User: A tryptophan on a target strand lies against this antibody's CDR-H3 loop. The target is a bacterial gluconate 2-dehydrogenase subunit 3 family protein.

Target: MSAERGSTDQVDDLIELLAPFIDPIIERINVDEFTTVEFIDVMQQDPPTAAAYAEAVRRWHENNPEYAKLVIHGQVIPQLLRRSALVEWAGFAYGEHDPYAVPAWWRKTRST

Starting Fv: VH: QVQLQESGPGLVKPSETLSLTCTVSGFSLTSYSLHWVRQAPGKGLEWLGVISHRGKKGYNTPFTSRLTISVDTSKNQFSLKLSSVTAADTAVYYCARQDNSAFAHWGQGTLVTVSS VL: EIVLTQSPDFQSVTPKEKVTITCRASQSVFDILHWYQQKPDQSPKLLIKHATTLESGIPSRFSGSGSGTDFTLTINSLEAEDAATYYCQQSRSERATFGQGTKLEIK

What surrounds that tryptophan?

Advisor: The target's Trp89 shares the site with loop aromatics Phe92 and Tyr94, helical Arg82, and strand residues Glu33 and Trp105. Numbering runs sequentially along each chain, without an antibody scheme. All structures and binding changes here are computed, not measured.

User: VL Phe30 rests on target Val71, Gly74 and Gln75, and VL Glu94 on target Phe92, Tyr94 and Val102. True or false: VL F30L+E94W strengthens binding.

Advisor: False; predicted binding gets much weaker. No reliable pose emerges. Losing one ring or crowding in another could be responsible.

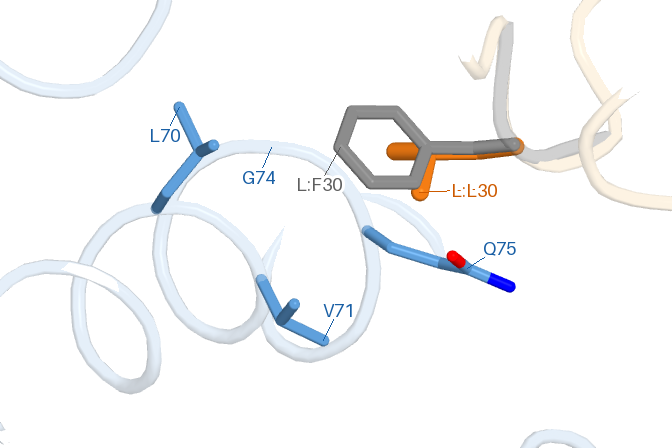
VL F30L is overlaid on the earlier pose near target Val71 and Gln75, with the old side chain gray, the new orange and target residues blue. In every panel, a dashed line is a polar contact in that particular model; the text follows the consensus of the predictions, so the two can differ.

User: VH Ser101 touches target Trp89, and VL His50 target Arg82. True or false: relative to the running best, VH S101I + VL H50Q would favor binding.

Advisor: False; it is predicted to disfavor binding strongly. The complex is too uncertain to show contacts, and neither mutation can be blamed individually.

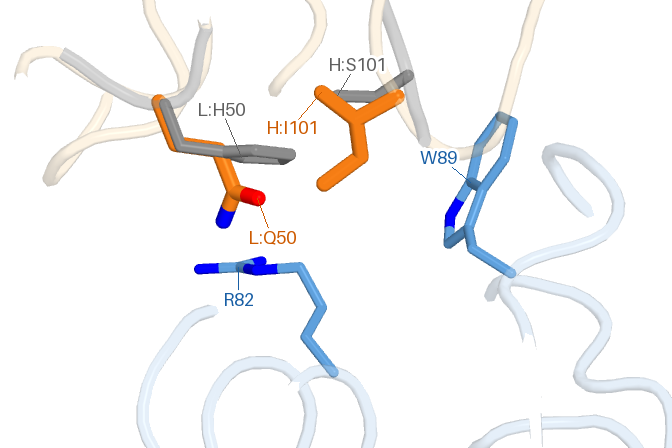
VH S101I + VL H50Q is overlaid on the earlier pose near target Arg82 and Trp89.

User: VL Ser91 sits against target Phe92. Does VL S91G leave binding intact?

Advisor: No, it severely impairs modelled binding, leaving no dependable pose. Glycine may remove a small supporting surface and loosen CDR-L3.

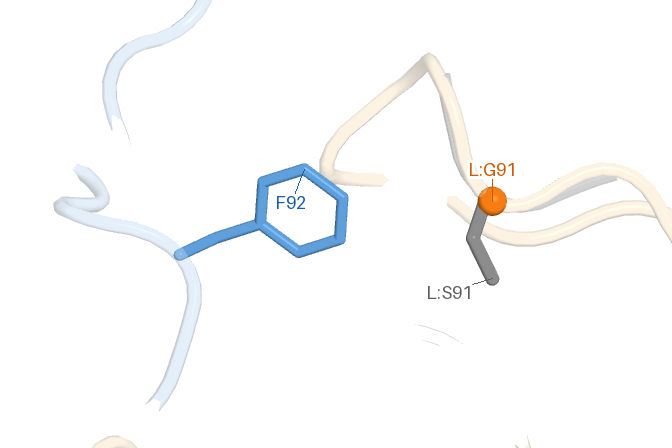
VL S91G is overlaid on the earlier pose beside target Phe92.

User: VL Asp31 hydrogen-bonds to target Gln79 and forms a salt bridge with target Arg82. Does VL D31S give the target a stronger partner than the running best?

Advisor: No, a far weaker one is predicted, with uncertain placement. Neutral serine cannot keep the salt bridge, which probably matters here.

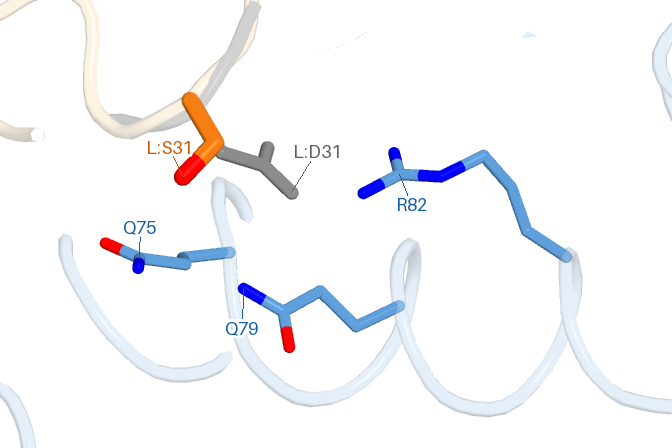
VL D31S is overlaid on the earlier pose near target Gln79 and Arg82.

User: VH Arg54 pairs with target Glu33 and lies against target Trp105. Is the interaction likely to be reinforced by VH R54F?

Advisor: No, it is expected to be badly undermined, and no convincing complex forms. A ring might suit the tryptophan, but apparently cannot replace the charge pair.

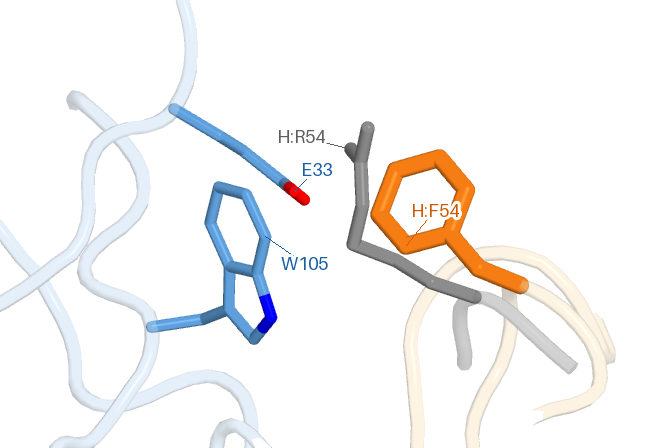
VH R54F is overlaid on the earlier pose near target Glu33 and Trp105.

User: VL Ile32 only grazes target Gly74. True or false: VL I32H strengthens binding.

Advisor: True, predicted binding improves, and this becomes the running best. Histidine hydrogen-bonds to the Gly74 backbone. Glycine leaves its backbone accessible, which probably rewards a polar partner.

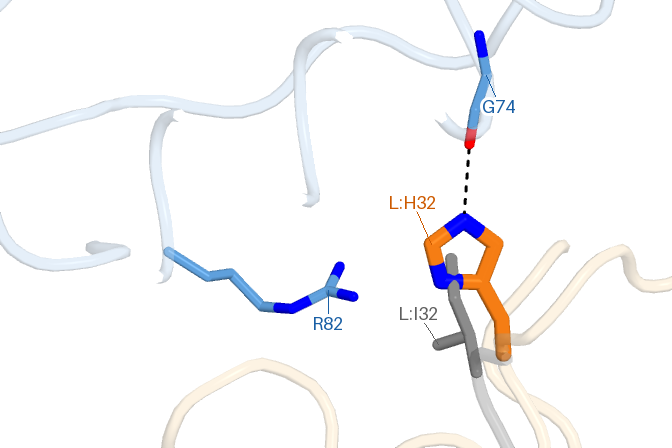
VL I32H is shown with target Gly74 and Arg82.

User: VH Val50 rests against target Tyr94. True or false: relative to the running best, VH V50K would favor binding.

Advisor: False; it would heavily disfavor computed binding. No trustworthy pose results. A long, charged side chain may fit poorly where compact valine meets the ring.

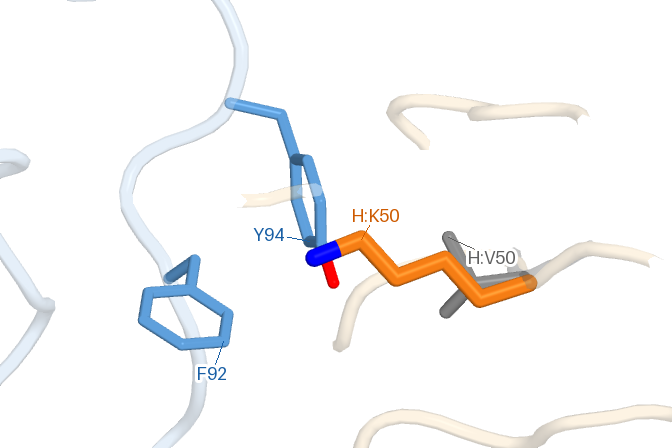
VH V50K is overlaid on the earlier pose near target Phe92 and Tyr94.

User: VH Arg54 engages target Glu33 and Trp105, while VH Asn100 brushes target Arg82 and Trp89. Does VH R54I+N100M leave binding intact?

Advisor: No, it greatly impairs predicted binding, and the pose is unresolved. Losing the Glu33 salt bridge would fit the phenylalanine result, though methionine may contribute.

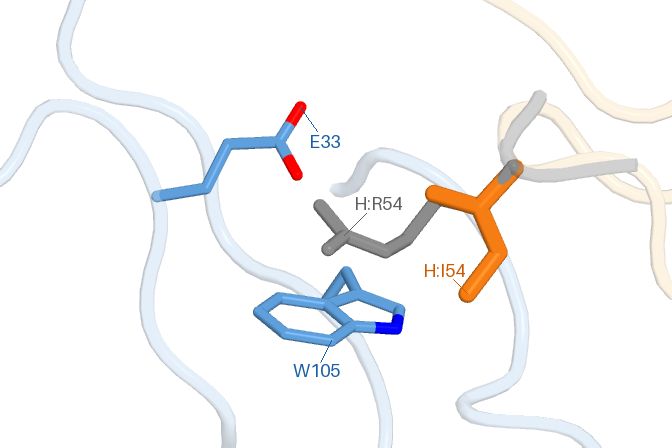
VH R54I is overlaid on the earlier pose near target Glu33 and Trp105.

User: VH Ser101 contacts target Trp89. Does VH S101E give the target a stronger partner?

Advisor: Yes, a much stronger predicted partner, and the new running best. Glutamate forms a salt bridge with target Arg82 and lies against target Trp89 and Phe92. Its length probably lets it cover aromatic surface while reaching the charge.

Compared with the previous best, VL Ser91 gains contact with Phe92 and VL Arg92 hydrogen-bonds to the target's Tyr100 backbone, while VL Asp31 loses its packing against target Gln75.

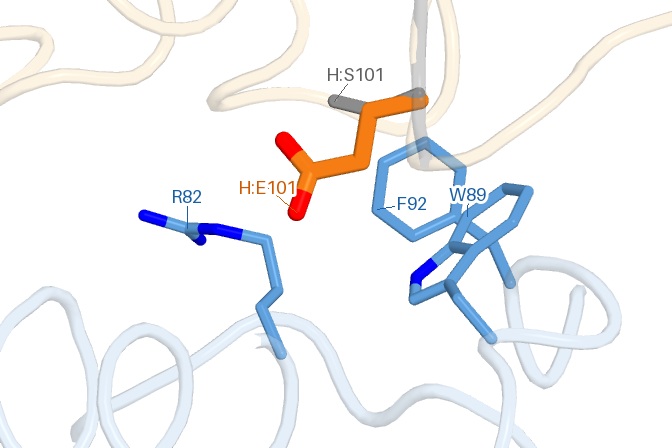
VH S101E is shown with target Arg82, Trp89 and Phe92.

User: VH Ser33 skims target Ala90, Gly91 and Tyr94. Is the interaction likely to be reinforced by VH S33A?

Advisor: No, it is predicted to stay about as it is, so serine remains. Alanine makes no persistent contact, suggesting that the hydroxyl adds little.

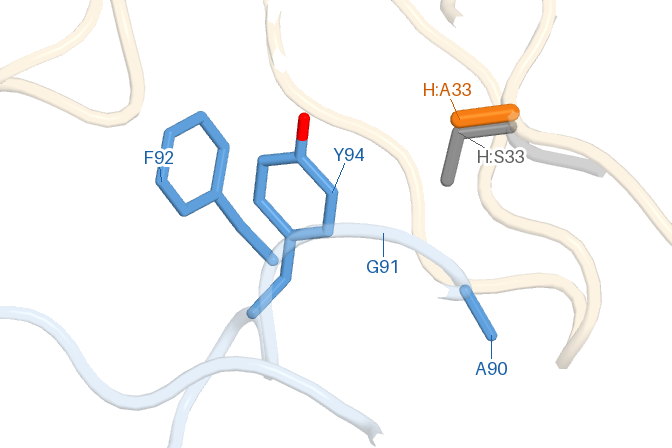
VH S33A is shown with target Ala90, Gly91 and Tyr94.

User: VL Phe30 covers target Leu70, Val71, Gly74 and Gln75, and VL Asp31 engages target Gln79 and Arg82. True or false: VL F30E+D31L strengthens binding.

Advisor: False; modelled binding gets far weaker. Glutamate finds no lasting contact, and leucine merely grazes Gln75. VL His32 and VL Arg92 lose their hydrogen bonds to the target backbone, and VH Glu101 leaves target Phe92, although VL Arg92 now touches target Val102. Swapping the hydrophobic and acidic positions probably mismatches this helical surface.

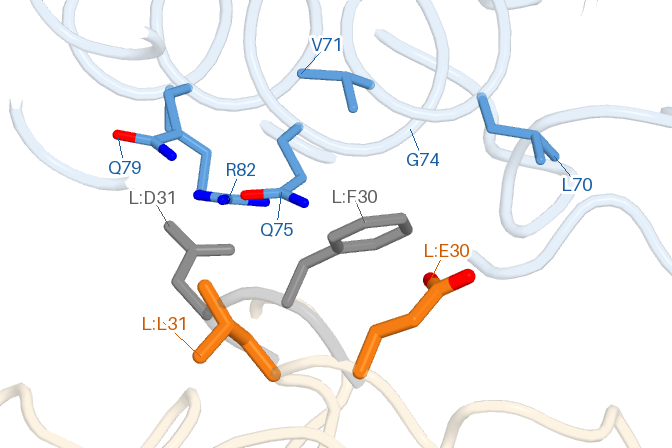
VL F30E+D31L is shown with target Val71, Gln75, Gln79 and Arg82.

User: VL Ser93 lightly touches target Phe92 and Val102. True or false: relative to the running best, VL S93T would favor binding.

Advisor: False; predicted binding is essentially unaffected, and the mutation is not kept. Threonine makes the same glancing contacts, so its extra methyl seems to add little.

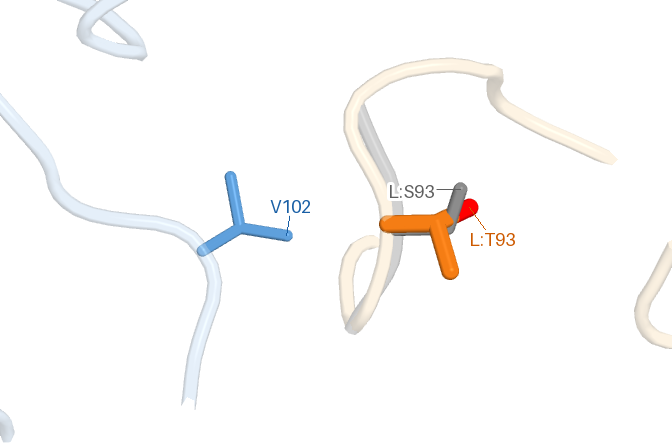
VL S93T is shown with target Val102.

User: VH Glu101 engages target Arg82, Trp89 and Phe92. VL Glu94 contacts target Phe92, Tyr94 and Val102 and hydrogen-bonds to the target's Gly95 backbone. Does VH E101S + VL E94S leave binding intact?

Advisor: No, it sharply impairs computed binding, with no credible pose. Undoing the favorable VH glutamate is a plausible cause, while the VL mutation's share is unknown.

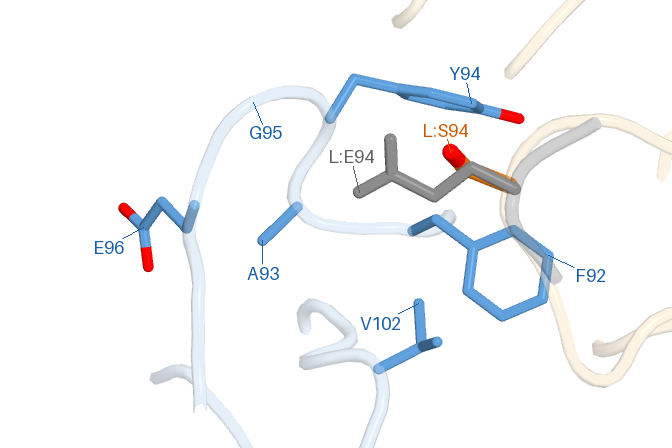
VL E94S is overlaid on the earlier pose near target Phe92, Tyr94, Gly95 and Val102.

User: VH Ser31 hydrogen-bonds through its backbone to target Arg107, and VL Glu94 still touches target Phe92, Tyr94, Gly95 and Val102. Does VH S31R + VL E94G give the target a stronger partner?

Advisor: Yes, a stronger one is predicted, and this variant becomes the running best. Arginine keeps the backbone bond, adds a salt bridge to target Glu88 and leans on Arg107 despite their like charges. Glycine gives up the glutamate's contacts but makes a backbone hydrogen bond to Tyr94. VL Arg92 loses its bond to target Tyr100. Either new interaction could explain the gain, as neither mutation appears alone.

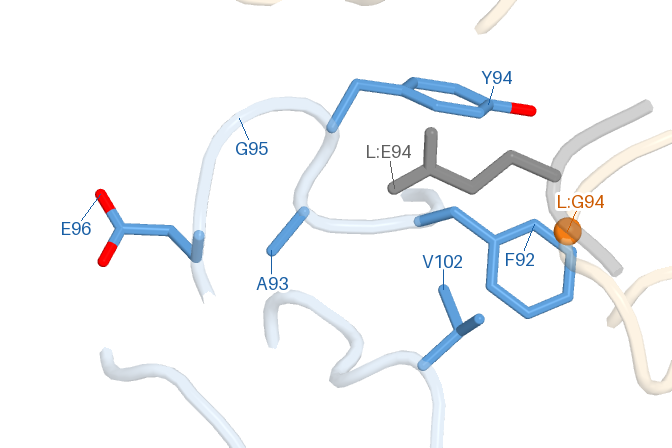
VL E94G is shown with target Phe92, Tyr94, Gly95 and Val102.

User: VH Arg54 still meets target Glu33 and Trp105, and VH Asn100 just reaches target Arg82 and Trp89. Is the interaction likely to be reinforced by VH R54K+N100G?

Advisor: No, it is expected to be undermined. Lysine keeps both the salt bridge and the Trp105 contact, while glycine only brushes Trp89. The contacts change too little to explain the decline.

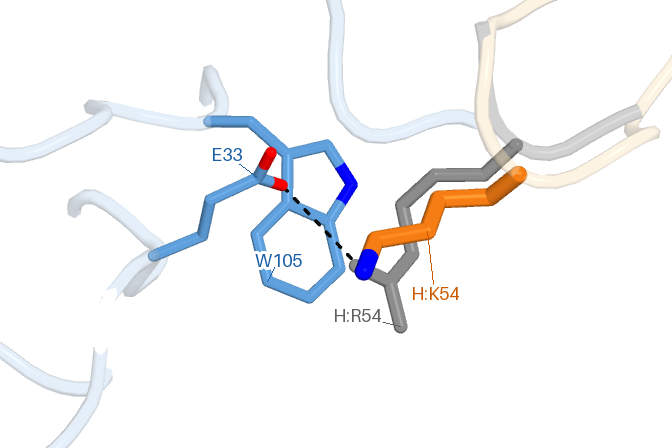
VH R54K is shown with target Glu33 and Trp105.

User: Which variant is best overall?

Advisor: The one carrying VH S31R+S101E and VL I32H+E94G. Its interface is confidently modelled, and its predicted binding is far better than the starting design's.

Its sequence: VH: QVQLQESGPGLVKPSETLSLTCTVSGFSLTRYSLHWVRQAPGKGLEWLGVISHRGKKGYNTPFTSRLTISVDTSKNQFSLKLSSVTAADTAVYYCARQDNEAFAHWGQGTLVTVSS VL: EIVLTQSPDFQSVTPKEKVTITCRASQSVFDHLHWYQQKPDQSPKLLIKHATTLESGIPSRFSGSGSGTDFTLTINSLEAEDAATYYCQQSRSGRATFGQGTKLEIK

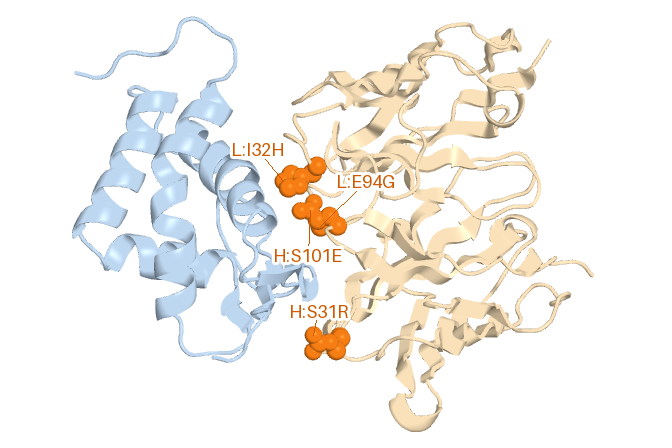
The final complex shows the target in pale blue and the binder in pale orange, with side chains that differ from the start as orange spheres.

User: What does this target want from a binder?

Advisor: The predictions favor matched charges around an aromatic patch. Target Arg82 suits acidic partners at VL Asp31 and VH Glu101, the latter also covering target Trp89 and Phe92. Target Glu33 and Trp105 suit VH Arg54, with VH His53 bonding and packing alongside. On the helical surface, the favored design lays down the ring of VL Phe30 and offers a backbone partner in VL His32, while VL His50 meets Arg82. Compact VL Ser91 and VH Val50 fit target Phe92 and Tyr94, respectively. VH Arg31 and VL Gly94 are supported only as a pair.

The predictions argue against removing the charge at VL 31 or VH 54, putting lysine at VH 50, or trimming VL 91 to glycine. Replacing VL Phe30 also looks risky, although that evidence comes only from double mutations. Small changes at VH 33 and VL 93 make little predicted difference.